Nanobody edits at the surface of DndE

Our target was DndE from Pseudomonadota, a protein of the bacterial system that puts sulfur into the DNA backbone. The site was a largely helical surface bordered by loops.

The target sequence: MNTTLQTIDSIKLSEKQKQQLVRLKSKTGIENWNVLCRWALCMSLAEDSIPPVEEIPSDSNVEMSWKVFAGEYADVYLAVLREAYQKQSAHLEGVHFGDFLKLHLNRGISFSLSFPSYKCKGL

The starting binder, a nanobody of 116 residues: QLQLVESGGGLVQAGGSMRLSCAASGTWWLRLMGWHRQAPGKQRELVAKIFLSVASYDDSVKGRFTISRDNTKNTVYLQMNSLKVEDTAVYYCAATLPINMDPPYWGQGTQVTVSS

A model of the two together, with the target as the first chain:
Amino acid sequence: MNTTLQTIDSIKLSEKQKQQLVRLKSKTGIENWNVLCRWALCMSLAEDSIPPVEEIPSDSNVEMSWKVFAGEYADVYLAVLREAYQKQSAHLEGVHFGDFLKLHLNRGISFSLSFPSYKCKGL
Amino acid sequence: QLQLVESGGGLVQAGGSMRLSCAASGTWWLRLMGWHRQAPGKQRELVAKIFLSVASYDDSVKGRFTISRDNTKNTVYLQMNSLKVEDTAVYYCAATLPINMDPPYWGQGTQVTVSS
Repeated sequence: MNTTLQTIDSIKLSEKQKQQLVRLKSKTGIENWNVLCRWALCMSLAEDSIPPVEEIPSDSNVEMSWKVFAGEYADVYLAVLREAYQKQSAHLEGVHFGDFLKLHLNRGISFSLSFPSYKCKGL
Repeated sequence: QLQLVESGGGLVQAGGSMRLSCAASGTWWLRLMGWHRQAPGKQRELVAKIFLSVASYDDSVKGRFTISRDNTKNTVYLQMNSLKVEDTAVYYCAATLPINMDPPYWGQGTQVTVSS
């Protein structure tokens, strides 16, 4: 999809994801939702495997514009997402780019809860 | 504390090639690594950056320069081919953590001089 730029407008979390991130705030001391989400997204994108396809509801009161989510390095996050989507989308039939982000974010939140706290010290 | 040490600069003829290295202490895989350059009388400008497996380049160097990283050696490379006199500058390695707003760490720089 070299000629059509894939974009993200906003990210709205599930209630489950919101509760998981509250636990992550306590474990890590990181105060900001967007920083925790960036961490989670990157942990999932660093994994070579494809995240499982699942329905992820948008049922919490936590919503971020893409600008708030990605911050100063939005171009970096989009580039990594687009590269991963290009490589993985053939095995994710019917998954749009925005949903692809949600799958990775969801897996990344789960990864972050599963790792011992010392693996977060590199931040 | 992160330290960045550049090496590989020097004098090269136009059309030639050169490879810069940036050895980092304590680099984690989540750091955005980049090369910047500053020519005399000009502002420092981004040349190339790499995050995870994805690289991007300033238009002036696309197709000629390649950034890469070796996480086992904590080293970032800039391969510079088809060098032009306009590429003459001090080249700086930079590292930042893009998940928060901390300022970047900078190396001391390495001089690249391209003669005609």

Numbering runs sequentially along each chain and follows no antibody scheme. Every structure and outcome here was computed, and none was checked by experiment.

On the target, one helical stretch presented R38, W39, C42, L45 and A46, and another presented D75, V76, Y77, A79, V80 and E83. Loops added G71 to Y73 and the terminal G122 and L123. The starting nanobody reached this surface with all three of its binding loops, CDR1, CDR2 and CDR3. Each candidate was made from, and compared with, the best design so far, which we will call the parent.

1. On this prediction, L30→Y made binding much weaker. In the parent, this CDR1 leucine lay against the target's W39 and C42. With tyrosine there, the binder could not be placed reliably, so we had no new contacts to inspect. A long, rigid ring with a polar tip was probably a poor match for the space that leucine filled.

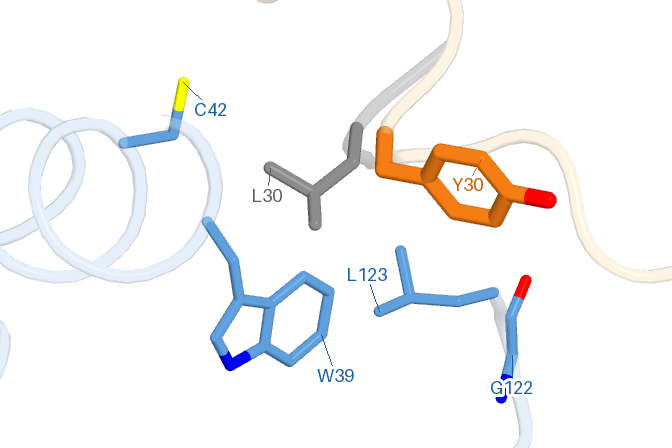
L30→Y laid onto the parent's pose near target W39, C42, G122 and L123, with the old side chain gray, the new one orange and target residues blue. Dashes in these pictures mark polar contacts in a single prediction; a bond that most other predictions lack is treated as absent in the text.

2. The thing to know about W29→Y/S53→E/T96→A is that it weakened the predicted interaction. The binder's W29 had rested on target M43 and A46, S53 had hydrogen-bonded to target E83, and T96 had touched target Y73. No dependable pose emerged for the candidate. A glutamate beside E83 might have been repelled, but with three edits together we could not single one out.

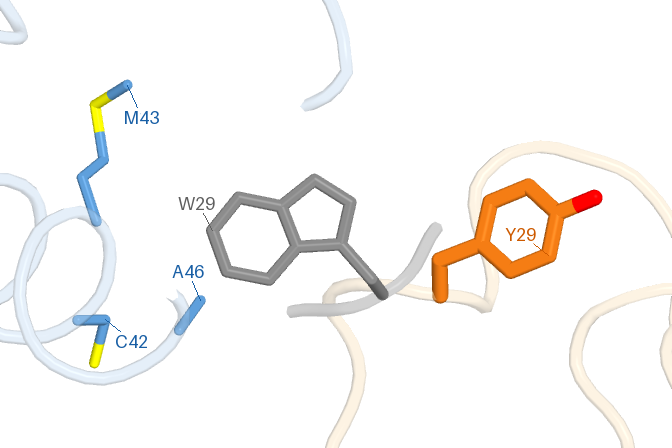
W29→Y laid onto the parent's pose, beside target C42, M43 and A46.

3. Carrying V54→F, the binder was expected to attach far less firmly. This CDR2 valine had nestled against A79, V80 and E83 on a target helix, and the phenylalanine version found no convincing position. Valine is compact enough to let a loop lie close to a helix, and a phenyl ring may have held the two apart.

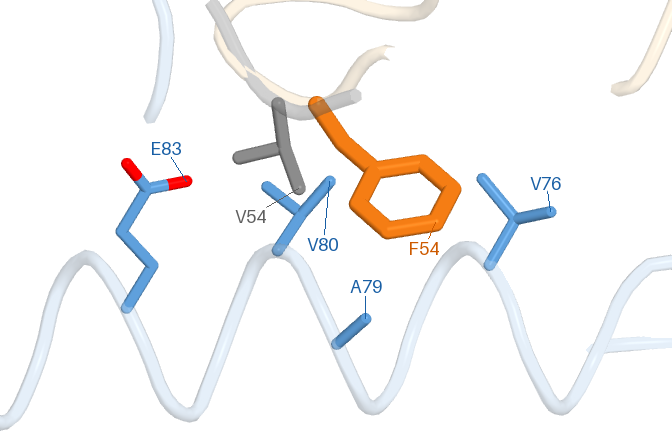
V54→F with target V76, A79, V80 and E83.

4. Computed affinity after L52→V was sharply reduced. The parent's L52, also in CDR2, reached the target's L45, whereas the candidate's placement was uncertain. Both side chains are hydrophobic, but valine is shorter and branches closer to the backbone, so it plausibly fell short of its partner.

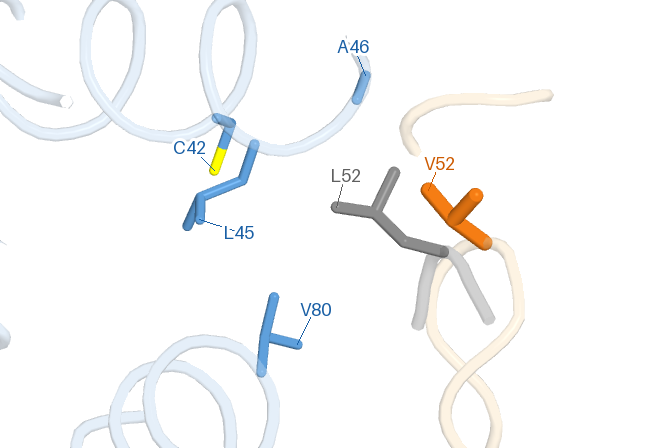
L52→V laid onto the parent's pose, near target C42, L45, A46 and V80.

5. Predicted affinity for the L32→N variant went down steeply. From CDR1, leucine had covered the target's Y73 and V76, and with asparagine there was no trustworthy pose. The two are similar in size, which pointed to polarity. An amide pressed against nonpolar carbon gives up its water without getting hydrogen bonds in return.

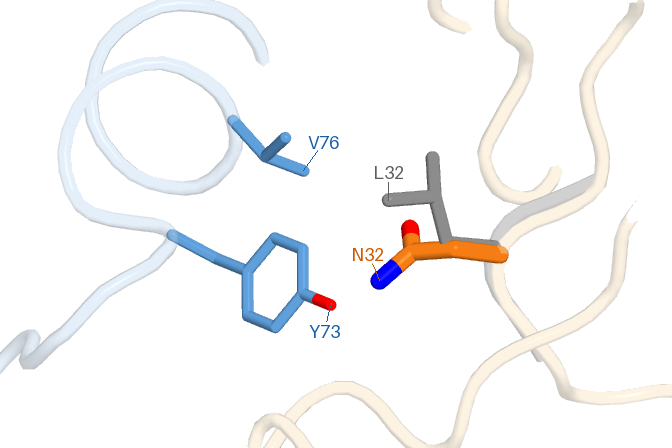
L32→N laid onto the parent's pose, beside target Y73 and V76.

6. Our note on L30→A was that it made the modelled binder bind far worse. Alanine removed most of the side chain that had met target W39 and C42, and the complex was left poorly defined. With both a larger and a smaller residue faring badly, this position seemed to call for something of leucine's size and shape.

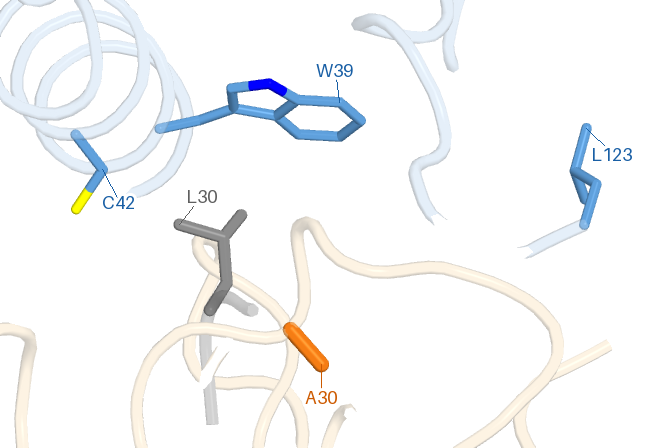
L30→A with target W39, C42 and L123.

7. By the calculation, V54→K made binding much weaker. Valine's contacts with target A79, V80 and E83 gave way to an unresolved pose. Lysine could in principle have paired with E83, but it also brought length and charge to the nonpolar surface of A79 and V80. As with phenylalanine, there may have been too little room.

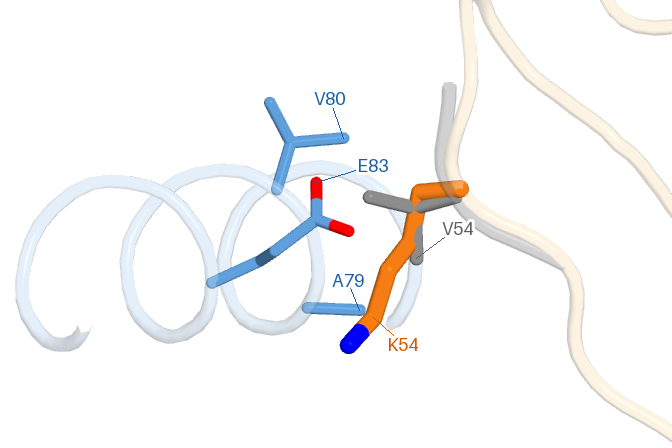
V54→K laid onto the parent's pose, near target A79, V80 and E83.

8. The point about N100→L is that it greatly strengthened the predicted interaction. In CDR3, asparagine had only grazed target R38 and Y73, while leucine settled against target L123. Around it, the binder's P98 gained packing on Y77, I99 on C42 and M101 on R38. In exchange, I99 left L123, L30 left W39, and S53 lost its hydrogen bond to E83. Trading a nearly idle polar group for a hydrophobic one apparently helped seat the whole loop, and this candidate became the parent.

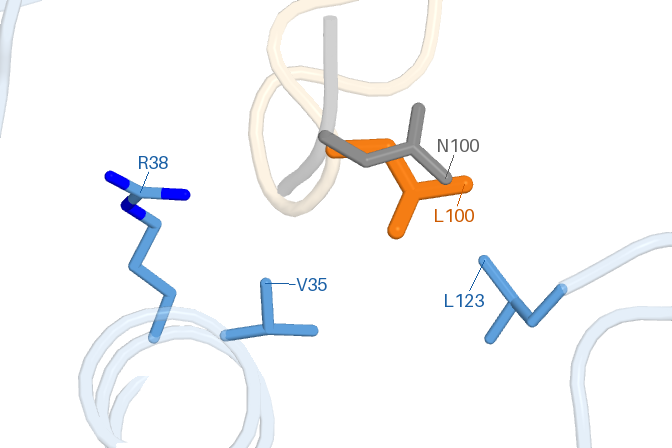
N100→L with target V35, R38 and L123.

9. With W29→V/S53→H/I99→L, the binder was predicted to hold on far less firmly. Its residue 29 had no steady contact before or after, and H53 gained a hydrogen bond to target E83. L99 still lay on target R38 and W39, but it traded C42 for Y77 and lacked the backbone hydrogen bonds that I99 had made to R38 and Y77. The binder's T96 also lost a hydrogen bond to Y73. A disturbed CDR3 was a reasonable suspect, though no edit was tested alone.

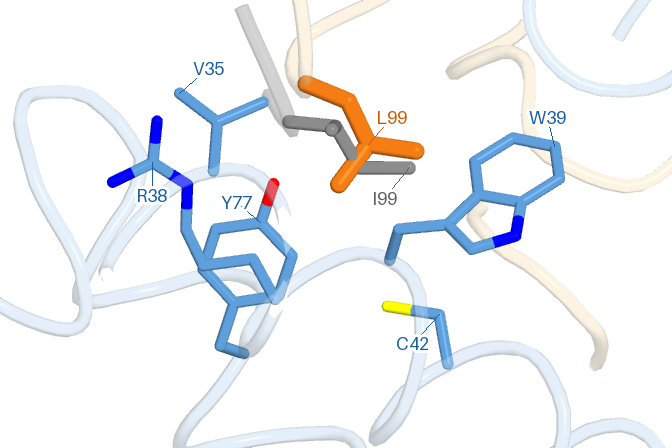
I99→L with target V35, R38, W39, C42 and Y77.

10. Modelled affinity after V54→I was greatly reduced. Isoleucine kept valine's branching and hydrophobicity and added just one carbon, yet the fit against target A79, V80 and E83 was replaced by no reliable pose. That supported the idea of a tight limit on size here.

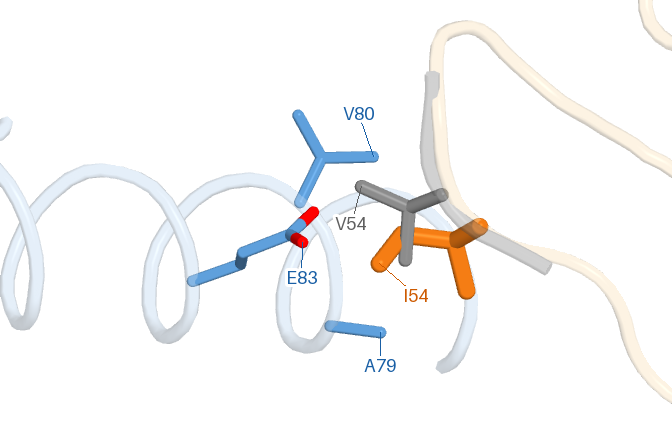
V54→I with target A79, V80 and E83.

11. Predicted affinity for the T27→F/L100→V/D102→Y variant fell a long way. In the parent, T27 had no lasting contact, D102 merely brushed target Y73, and L100 leaned on target L123. The candidate could not be positioned with confidence. Valine may have been too short to reach L123, although either new aromatic ring could also have interfered.

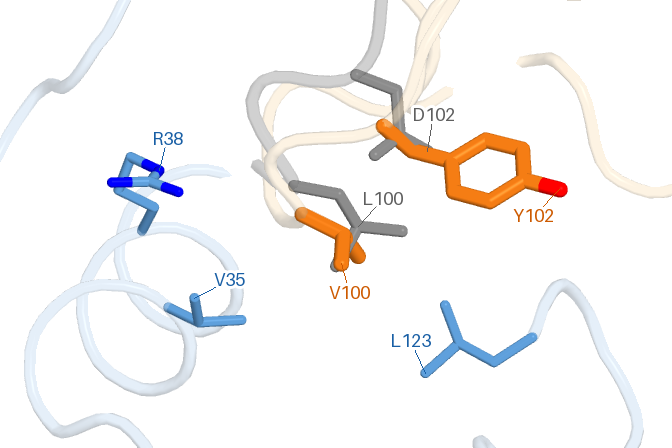
L100→V and D102→Y with target V35, R38 and L123.

12. The verdict on W28→I/W29→Y/M101→E was that it made the binder bind better in the model. In CDR1, residue 28 stayed clear of the target and Y29 only skimmed M43 and A46. In CDR3, methionine had lain across target R38, A70, G71 and Y73. Glutamate kept Y73, formed a salt bridge with R38 and hydrogen-bonded to the backbone of E72, though it came near that residue's negative charge. These polar contacts may have helped, but the gain belonged to the three edits together, and all passed into the new parent.

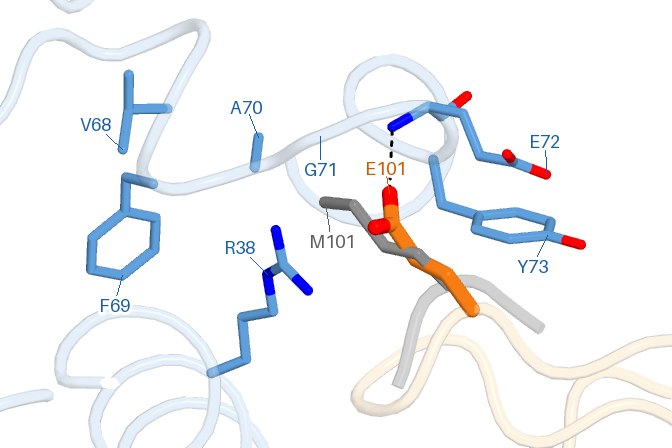
M101→E with target R38 and the stretch from V68 to Y73.

13. On this prediction, F51→I/I99→D/L100→N left binding much weaker. The pose shifted, and the binder's I51 kept target C42 and V76 but exchanged V80 for Y77. Where I99 and L100 had together covered target R38, W39 and L123, D99 scarcely reached V35 and N100 scarcely reached R38. The binder's E101 lost its salt bridge too. The edits undid the helpful N100→L, and a charge at 99 probably compounded the loss of hydrophobic contact.

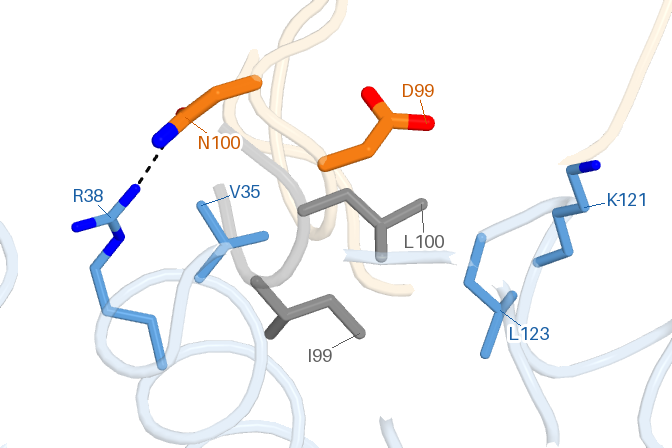
I99→D and L100→N, with the parent laid onto the new pose, near target V35, R38, K121 and L123.

14. The thing to know about L97→N is that it strengthened the computed interaction. This CDR3 residue made only glancing contact with target L123 before and after, so its own contacts did not explain the result. Elsewhere, the binder's R31 gained a hydrogen bond to the backbone of target G122, and I99 regained C42. The benefit may have been indirect, through the way the loops settled. This candidate became the parent.

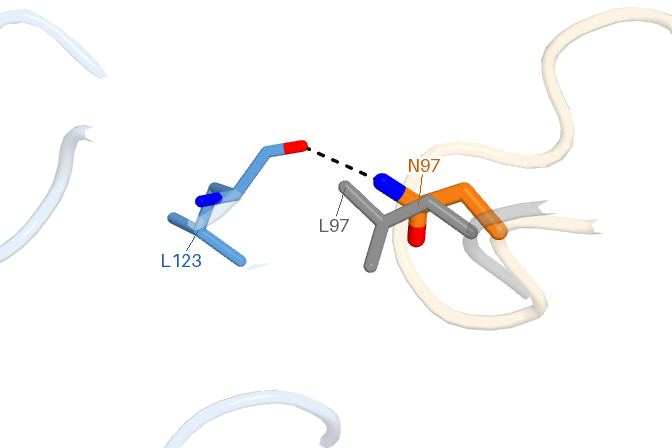
L97→N beside target L123.

15. Carrying V54→W/P98→V/I99→R, the binder was expected to attach much less firmly. In a shifted pose, its W54 met target V76, A79 and V80. Proline 98 had rested on target Y73 and Y77, whereas valine moved to L123 and R38. Arginine 99 touched V35 and gave up isoleucine's place among R38, W39, C42 and L123, and E101's salt bridge was lost. Bulk at 54, a loop without proline's stiffness and a positive charge near R38 could each have contributed.

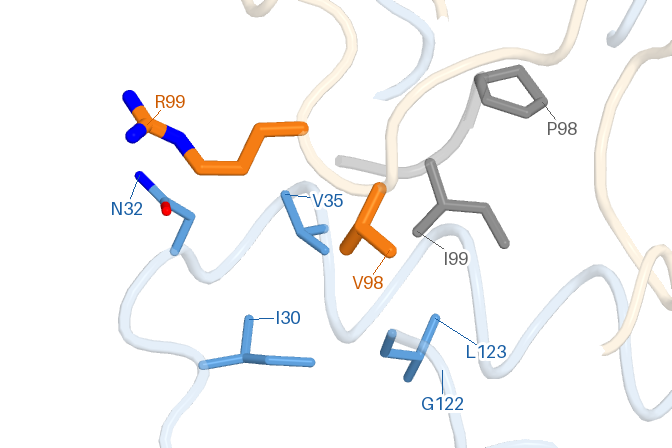
I99→R and P98→V, with the parent laid onto the new pose, near target I30, N32, V35, G122 and L123.

16. Predicted affinity after T96→I was essentially unchanged. Both side chains lay against target Y73 from CDR3, although the binder's I99 lost touch with L123. Threonine and isoleucine branch at the same point, which suggested that contact with the ring mattered more here than the hydroxyl. The parent kept T96.

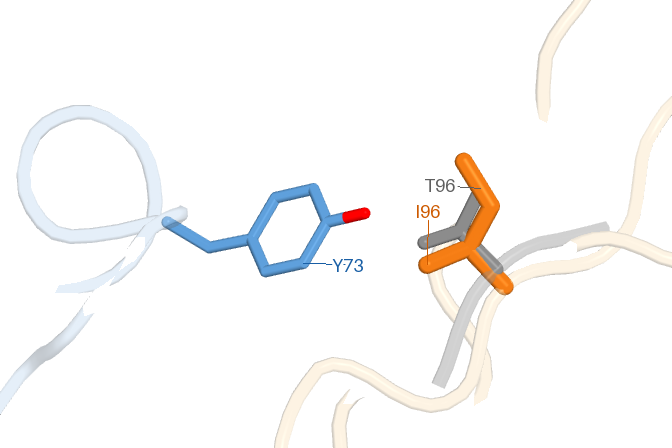
T96→I beside target Y73.

17. Computed affinity for the E101→W variant stayed about the same. The salt bridge to target R38 and the hydrogen bond to E72 disappeared, as did the binder's T96 contact with Y73. Tryptophan instead spread over target R38, A70, G71 and Y73, much as methionine had. Broader packing and relief from E72's like charge may have balanced the losses. The parent kept E101.

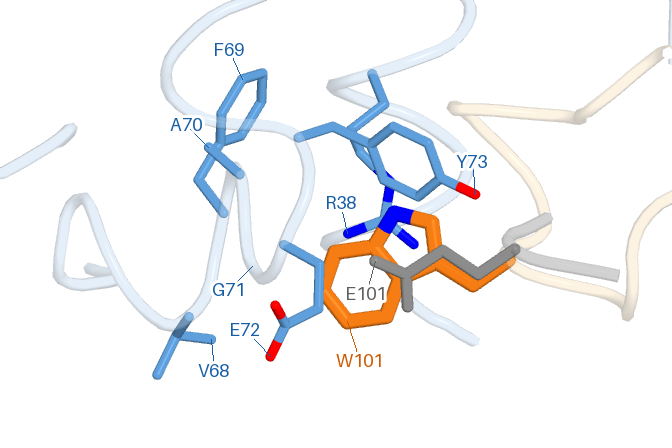
E101→W with target R38 and the stretch from V68 to Y73.

The best design overall was therefore candidate 14. It carried W28→I/W29→Y/L97→N/N100→L/M101→E, had a confidently modelled interface, and was predicted to bind far better than the start.

Its sequence: QLQLVESGGGLVQAGGSMRLSCAASGTIYLRLMGWHRQAPGKQRELVAKIFLSVASYDDSVKGRFTISRDNTKNTVYLQMNSLKVEDTAVYYCAATNPILEDPPYWGQGTQVTVSS

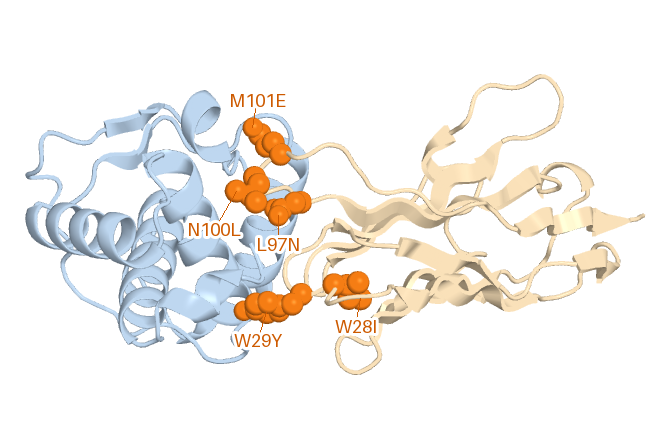
The whole final complex, with the target pale blue, the binder pale orange and the side chains that differ from the start as orange spheres.

So what did DndE want from a binder? Along the helices, the predictions favored closely fitted hydrophobic side chains: the binder's L30 on target C42, L32 on Y73 and V76, L52 on L45 and A46, and a compact V54 on A79, V80 and E83. The binder's F51 lay across C42, V76 and V80, and K49 paired with D75, although neither was tested alone.

In CDR3, the predictions favored proline at 98 against the target's tyrosines, isoleucine at 99 against R38 and W39, and most clearly leucine at 100 against L123. Asparagine was preferred to leucine at 97. There was more freedom at 96, which took threonine or isoleucine, and at 101, where a salt bridge and broad aromatic packing did about equally well. The changes to avoid, on these predictions, were enlarging 54, resizing 30, shortening 52, making 32 or 100 polar and, less certainly, putting a charge at 99.